Target, a CopC family copper resistance protein from Pseudochelatococcus lubricantis: MTTFTRTPSSRIARWVGPMTFSLASALTFSPPALAHVRTIATAPVANEAVAPAPGEVVLTFSDKVQPDLSRITVTDSTGAAVDANDTATFGGDATKLGVNLGPLAPGTYTVSWSVICIYNHKVSGSYTFQVKRQ

Starting binder, a nanobody (VHH): QVQLVESGGGLVQAGGTLKLSCAASGSISPFDLMAWYRQAPGKQRELVASIKSNGRTTYADSVKGRFTISKDNAENTLYLRMNSLKPEDTAVYYCKAIQEIRGDFREYWGQGTQVTVSS

Modelled complex:
């Protein structure tokens, strides 16, 4: 009489490779700087299918942003840029940035943005919209 | 890989002067902004001063007239000259740099240098 019947198997170790990577460890690195700026509106709206094709993208942020340290890029499904690379304050409102677009064919477009707020905090993100056939 | 290394911190009596340095290495592109932040125990990190690539500077109201930010582009080094130091300036001072890479503004931070102002 000797045995615990515990299966000491290392089965669980097998490829728990997910090791749970550690999803935790990647996050414990957490950068300290708190980013307060976020988008509160987009035009076109994320995942919106629009007609006619828009001539511009406008993002509204929850706080003032620095246009000279901010960029909006719009790419088509092949990754080619379709914006005019002219990101600037929209309508004189320091919470809004806009970029002009060239003519857009029907399809899906990705808006990628990177902004620095007035307090020098960086935030970035992306979303898509679609242009419908006329 | 960009690295920022601060130096020049230490213990100083009230009314004294310190000059902080932040040496930047590993960058292929110029920085669009460099800045000093500070964090006192139990407080949030706050902007102290910043300098843009076009030379425009900003200062927190609490340091205006006492602190001077400057940059040596040839040595890629940021400075903060701190005059008329007060006990309230006691904090860890952090260097920050921002640069645009392909439409993305990347942030870099140093590890900080301690400044202690005794009364």
């Amino acid at each position: 009489m000797t045995t615990f019947t515990r299966t000491p198997s290392s089965r669980i170790a097998r490829w728990v490779g997910p090791m749970t990577f550690s999803l935790a460890s990647a996050l414990t690195f957490s950068p300290p700087a708190l980013a307060h700026v976020r988008t509160i509106a987009t035009a076109p709206v994320a995942n919106e299918a629009v007609a006619p094709a828009p001539g511009e993208v406008v993002l509204t942020f929850s706080d003032k942003v620095q246009p000279d340290l901010s960029r909006i890029t719009v790419t088509d499904s092949t990754g080619a840029a379709v914006d005019a690379n002219d990101t600037a304050t929209f309508g004189g409102d320091a919470t809004k940035l806009g970029v002009n677009l060239g003519p857009l064919a029907p399809g899906t477009y990705t808006v990628s943005w990177s902004v620095i707020c007035i307090y020098n905090h960086k935030v970035s993100g992306s979303y898509t919209f679609q242009v419908k056939r006329q | 890989q960009v690295q920022l290394v601060e130096s020049g911190g230490g213990l100083v009596q009230a009314g004294g002067t310190l000059k902080l340095s932040c040496a930047a290495s590993g960058s292929i592109s110029p920085f669009d902004l460099m800045a000093w932040y500070r964090q006192a125990p139990g407080k949030q990190r706050e902007l102290v001063a910043s300098i843009k690539s076009n030379g425009r500077t900003t200062y927190a109201d609490s340091v205006k007239g006492r602190f001077t930010i400057s940059k040596d582009n040839a040595e890629n080094t940021l400075y903060l000259r701190m005059n008329s130091l007060k006990p309230e300036d006691t904090a860890v001072y952090y260097c920050k740099a921002i640069q645009e890479i392909r439409g993305d503004f990347r942030e870099y931070w140093g590890q900080g240098t301690q400044v202690t102002v005794s009364s």

The target's site comprises strand residues S70, R71, T73, S114, I116, N120, H121 and K122, and loop residues Q66, D68, L69, N85 and Y119. The binder meets it with all three CDR loops and with framework Y37, which hydrogen-bonds to the backbone of target Y119. Numbering runs sequentially along each chain, not by an antibody scheme.

Every structure and outcome here is computed, and nothing is measured in a lab. All mutations are in the binder, and each variant is compared with the template, the best design so far.

Problem: G103 in CDR3 grazes target R71 and S114. Does G103→N bring about stronger predicted binding than that of the starting design?

Solution: Yes, stronger binding is predicted, and this variant becomes the template. N103 also brushes target T73 and N85, while binder F105 gains packing against target R71. Asparagine is less flexible than glycine, so it may steady the loop.

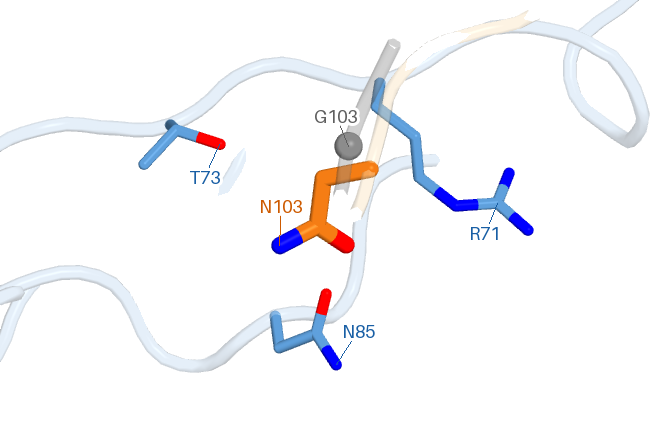
G103→N beside target R71, T73 and N85, with the old side chain gray, the new one orange and target residues blue. Here and below, any dashes link polar atoms that lie close in one sampled model; the text goes by what most predictions agree on, which may be fewer bonds.

Problem: In CDR3, K96 hydrogen-bonds to the backbone of target N120, while D104 hydrogen-bonds to target S114 and forms a salt bridge with K122. Will the target be bound less tightly in the model after K96→R/D104→R?

Solution: Yes, it is predicted to be bound far less tightly, and no reliable pose emerges. R104 would set a positive charge against target K122, plausibly turning attraction into repulsion, but either mutation could contribute.

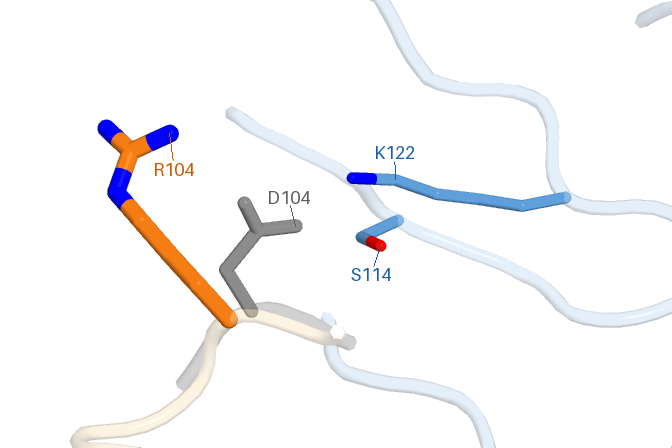
D104→R overlaid on the template's pose, with target S114 and K122.

Problem: S50 in CDR2 skims target N120, and E100 in CDR3 lies against target R71 in a salt bridge. Evaluate how S50→A/E100→D affects this binder compared with the template.

Solution: It is predicted to underperform the template badly, and its placement is uncertain. Aspartate keeps the charge but is one carbon shorter, so it may fall short of target R71. Losing the serine hydroxyl could also matter.

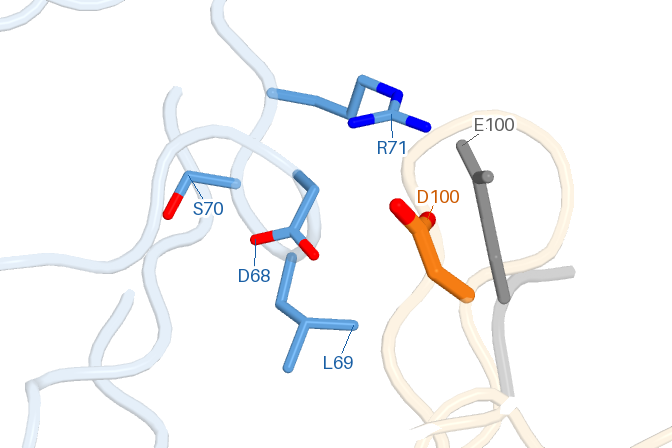
E100→D overlaid on the template's pose, with target D68, L69, S70 and R71.

Problem: L33 in CDR1 rests on target L69 and N120, and E107 in CDR3 rests on target K122. Should L33→I/E107→Q be considered a gain-of-binding variant?

Solution: No, it shows a large predicted loss of binding, with no dependable pose. Isoleucine branches closer to the backbone and may fit poorly, while glutamine removes a negative charge beside a target lysine.

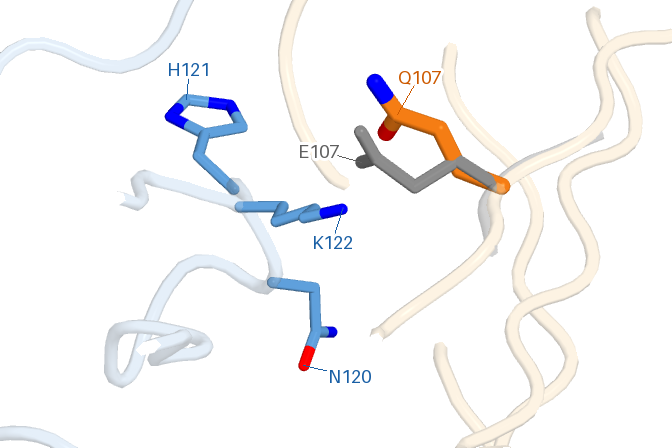
E107→Q overlaid on the template's pose, with target N120, H121 and K122.

Problem: In CDR3, R102 has no lasting contact with the target, and N103 lightly touches target R71, T73, N85 and S114. How would you describe the impact of R102→N/N103→D on binding?

Solution: Negative, by prediction, and the binder cannot be placed with confidence. The pair makes a loop that already carries E100 and D104 more negative, which might disturb its shape.

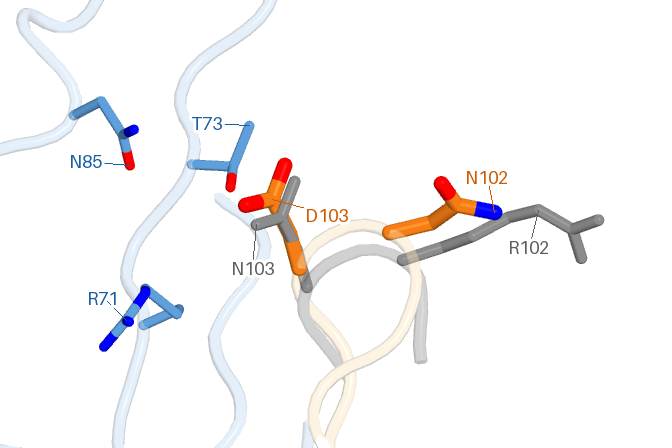
R102→N/N103→D near target R71, T73 and N85.

Problem: K52 in CDR2 hydrogen-bonds to target Q66 and forms a salt bridge with D68, while binder D104 engages target S114 and K122. Assess whether the K52→Y/D104→Q variant is likely to gain or lose affinity for the target.

Solution: It is expected to lose a great deal of affinity, and no clear pose forms. Both replacements can hydrogen-bond, but neither is charged, so the missing salt bridges are a likely cause.

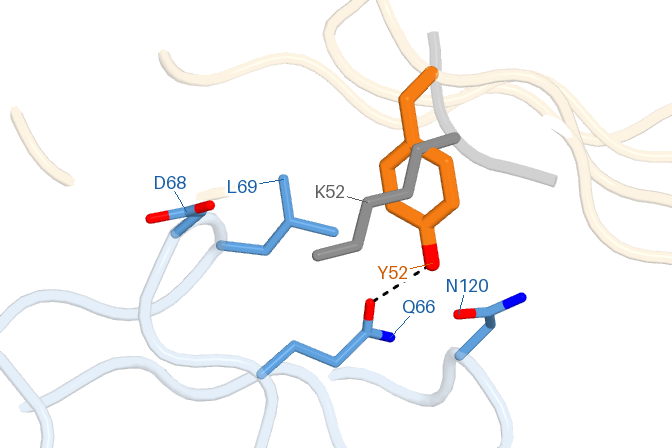
K52→Y with target Q66, D68, L69 and N120.

Problem: In CDR1, D32 leans on target L69, and L33 on target L69 and N120. Does D32→N/L33→F bring about stronger predicted binding than that of the template?

Solution: Yes, much stronger binding is predicted, and this variant is the new template. The pose shifts, though N32 and F33 keep the same partners. A phenyl ring may cover target L69 more fully, and a neutral amide may sit more easily beside that nonpolar side chain. The two contributions cannot be separated here.

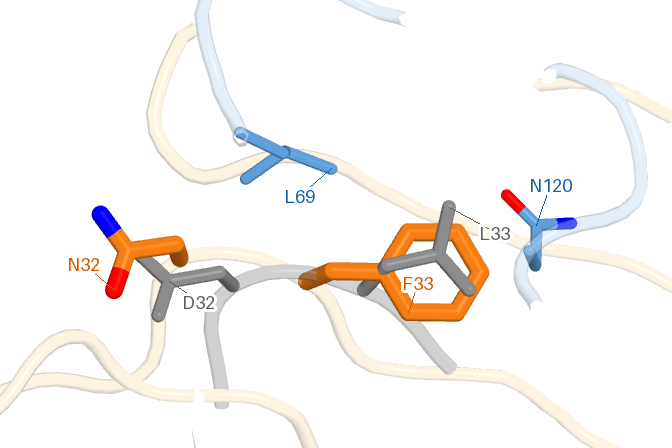
D32→N/L33→F with target L69 and N120.

Problem: Binder N32 now contacts target L69, and F33 contacts target L69 and N120. Will the target be bound less tightly in the model after N32→D/F33→W?

Solution: Yes, the prediction is for far looser binding, without a trustworthy pose. Tryptophan may be too bulky for this spot, and the restored charge at position 32 may add to the cost.

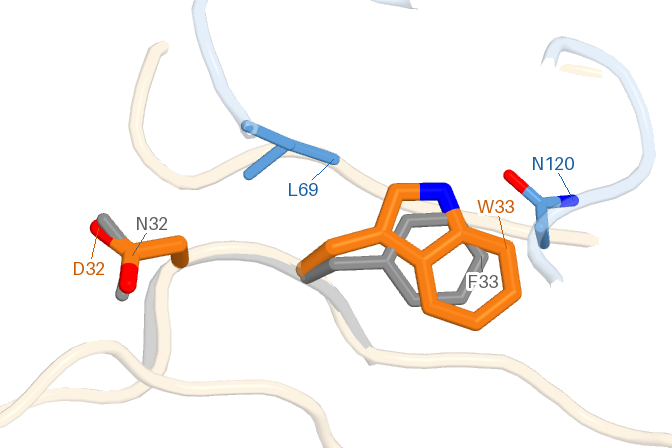
N32→D/F33→W overlaid on the template's pose, with target L69 and N120.

Problem: Neither S29 in CDR1 nor R106 in CDR3 touches the target consistently. Evaluate how S29→Y/R106→H affects this binder compared with the template.

Solution: It is predicted to outperform the template and takes its place. Y29 and H106 make no consistent target contact either, so the contacts do not explain the gain. An indirect effect on loop shape or charge is possible.

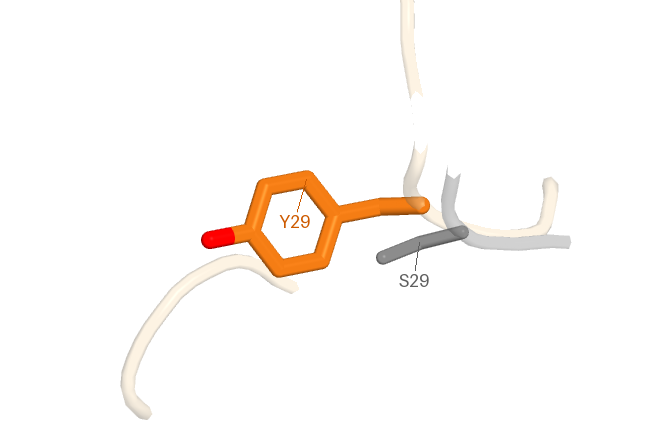
S29→Y, with no target residue near enough to be drawn.

Problem: Binder F33 sits against target L69 and N120, while R56 in CDR2 has no regular partner on the target. Should F33→H/R56→K be considered a gain-of-binding variant?

Solution: No, it loses much of its predicted binding and has no settled pose. R56→K is conservative and outside the contacts, so histidine is the likelier cause. Its smaller, polar ring may be a poor match for a leucine.

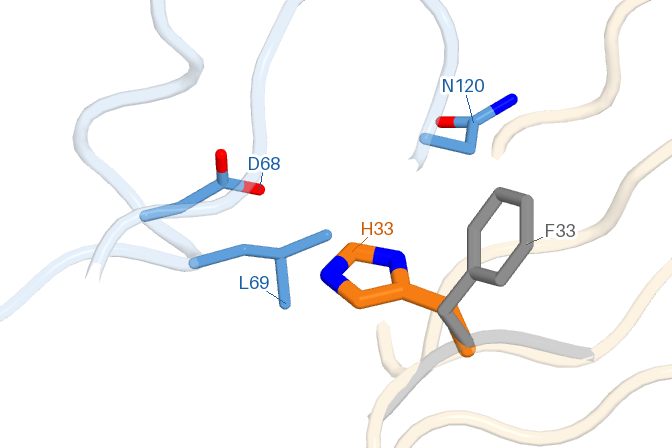
F33→H overlaid on the template's pose, with target D68, L69 and N120.

Problem: F105 in CDR3 packs against target L69, S70, R71, S114 and I116, and its backbone hydrogen-bonds to S114 and K122. Binder F33 covers target L69 and N120. How would you describe the impact of F33→P/F105→P on binding?

Solution: Strongly negative in the prediction, which yields no credible pose. Both aromatic rings are gone, and proline has no backbone NH to donate, so packing and backbone pairing probably suffer together.

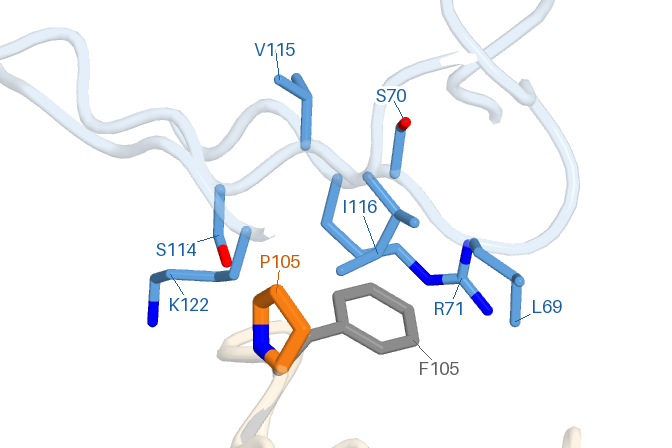
F105→P overlaid on the template's pose, with target L69, S70, R71, S114, I116 and K122.

Problem: Binder F33 meets target L69 and N120, and N103 brushes target R71, T73, N85 and S114. Assess whether the F33→L/N103→D variant is likely to gain or lose affinity for the target.

Solution: A large loss of affinity is expected. L33 still reaches target L69 and N120, and D103 packs against target T73, but binder F105 loses its packing and backbone hydrogen bond with target S114. Aspartate may pull CDR3 out of position, and leucine may give up what the ring provided. Neither is tested alone.

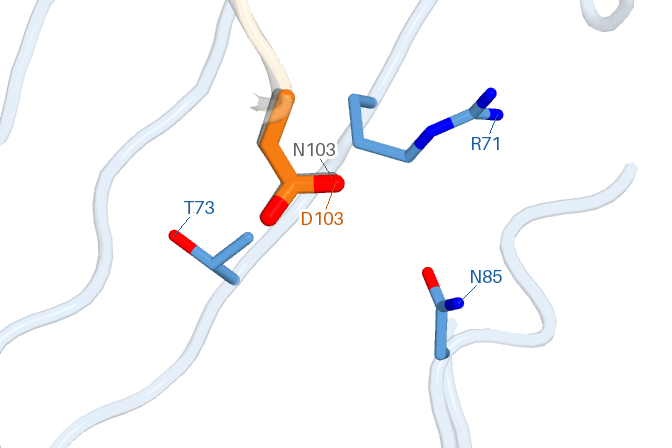
N103→D near target R71, T73 and N85.

Problem: Binder K96 donates a hydrogen bond to the backbone of target N120. Does K96→R alone bring about stronger predicted binding than that of the template?

Solution: No, predicted binding weakens sharply. R96 keeps the hydrogen bond and even packs against target N120, but binder F105 loses its packing with target S114 and I116, and binder E107 with target K122. The larger side chain appears to nudge CDR3 away, so a local contact costs others further along the loop.

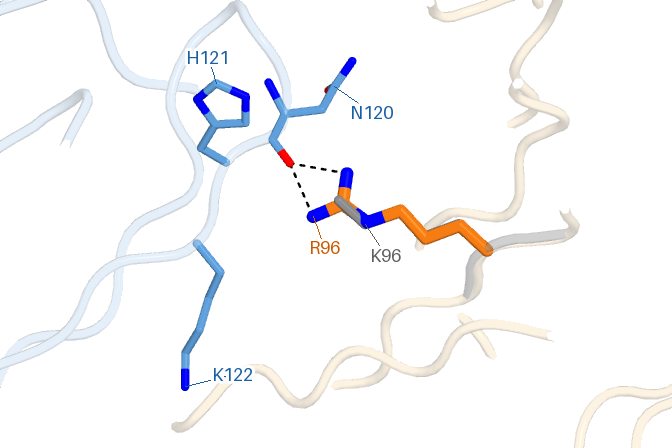
K96→R with target N120, H121 and K122, the earlier binder overlaid on the variant's pose.

Problem: Binder R102 has no steady partner on the target, and N103 lies lightly on target R71, T73, N85 and S114. Will the target be bound less tightly in the model after R102→N/N103→F?

Solution: No, it is predicted to be bound about equally tightly, so the template stays. N102 remains out of steady contact, and F103 rests on target T73. Since R102→N is tolerated here, aspartate looks the likelier culprit in R102→N/N103→D, although the template has changed since then.

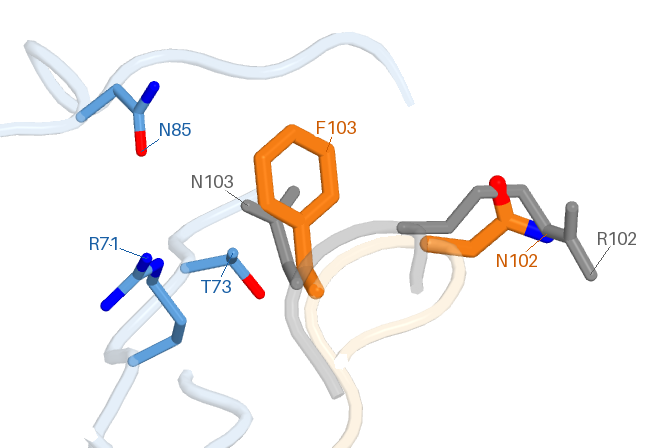
R102→N/N103→F near target R71, T73 and N85.

Problem: Binder K52 pairs with target Q66 and D68, while F105 spans target L69, S70, R71, S114 and I116 and hydrogen-bonds through its backbone to S114 and K122. Evaluate how K52→Y/F105→V affects this binder compared with the template.

Solution: It is predicted to fall far below the template, and its position is unresolved. Tyrosine cannot replace the salt bridge, and valine is probably too short to span the patch under the ring.

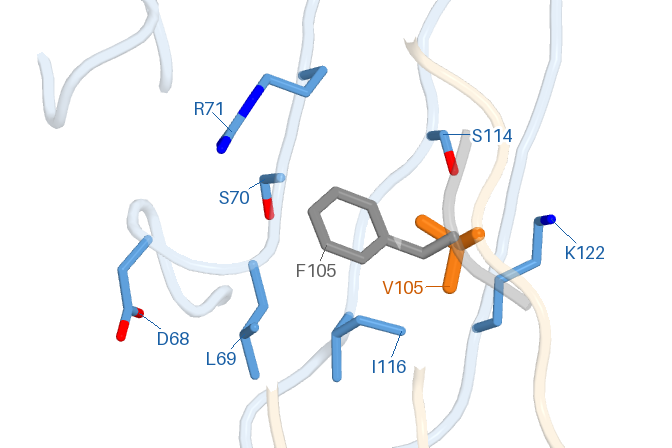
F105→V overlaid on the template's pose, with target D68, L69, S70, R71, S114, I116 and K122.

Problem: Binder N32 touches target L69, and F105 lies across target L69, S70, R71, S114 and I116. Should N32→R/F105→M be considered a gain-of-binding variant?

Solution: No, it suffers a large predicted loss of binding, with no convincing pose. Methionine is hydrophobic but lacks a flat, rigid face, and arginine brings bulk and charge next to target L69. Either could be responsible.

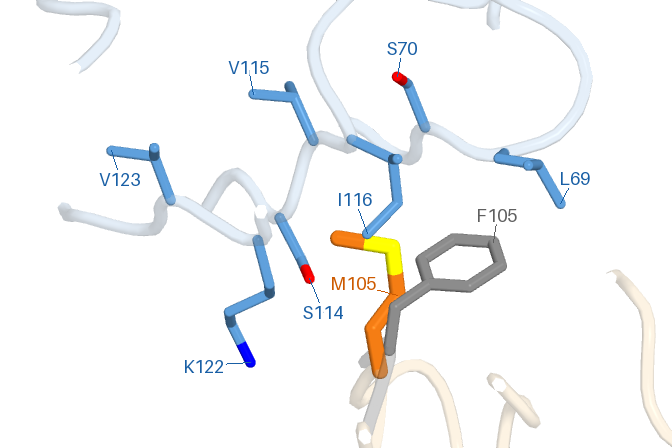
F105→M overlaid on the template's pose, with target L69, S70, S114, I116 and K122.

The best design carries S29→Y/D32→N/L33→F/G103→N/R106→H. Its interface is modelled with confidence, and it is predicted to bind far better than the starting nanobody.

Final sequence: QVQLVESGGGLVQAGGTLKLSCAASGSIYPFNFMAWYRQAPGKQRELVASIKSNGRTTYADSVKGRFTISKDNAENTLYLRMNSLKPEDTAVYYCKAIQEIRNDFHEYWGQGTQVTVSS

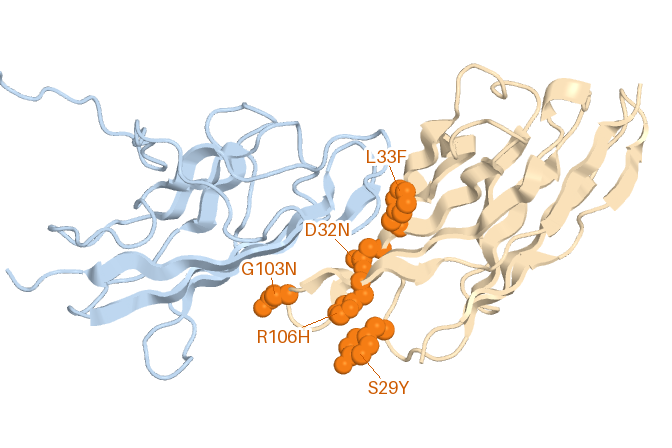
The final complex, with the target pale blue, the binder pale orange and the side chains that differ from the start as orange spheres.

Against this target, the predictions favor a nonpolar center ringed by complementary charges. Binder F33 and F105 share target L69, with neutral N32 alongside, while F105 and I98 cover target I116. The backbone of F105 pairs with target S114 and K122. Around them, the favored binder offers K52 to target Q66 and D68, E100 to target R71, D104 and E107 to target K122, and K96 to the backbone of target N120. Position 103 does better with asparagine than with glycine and appears to tolerate phenylalanine.

The clearest change to avoid is arginine at 96. The predictions also disfavor variants that replace either central phenylalanine, put aspartate at 103, charge position 32, shorten E100, or neutralize or reverse the charged partners. Those warnings come from paired mutations, so the part played by each remains an inference.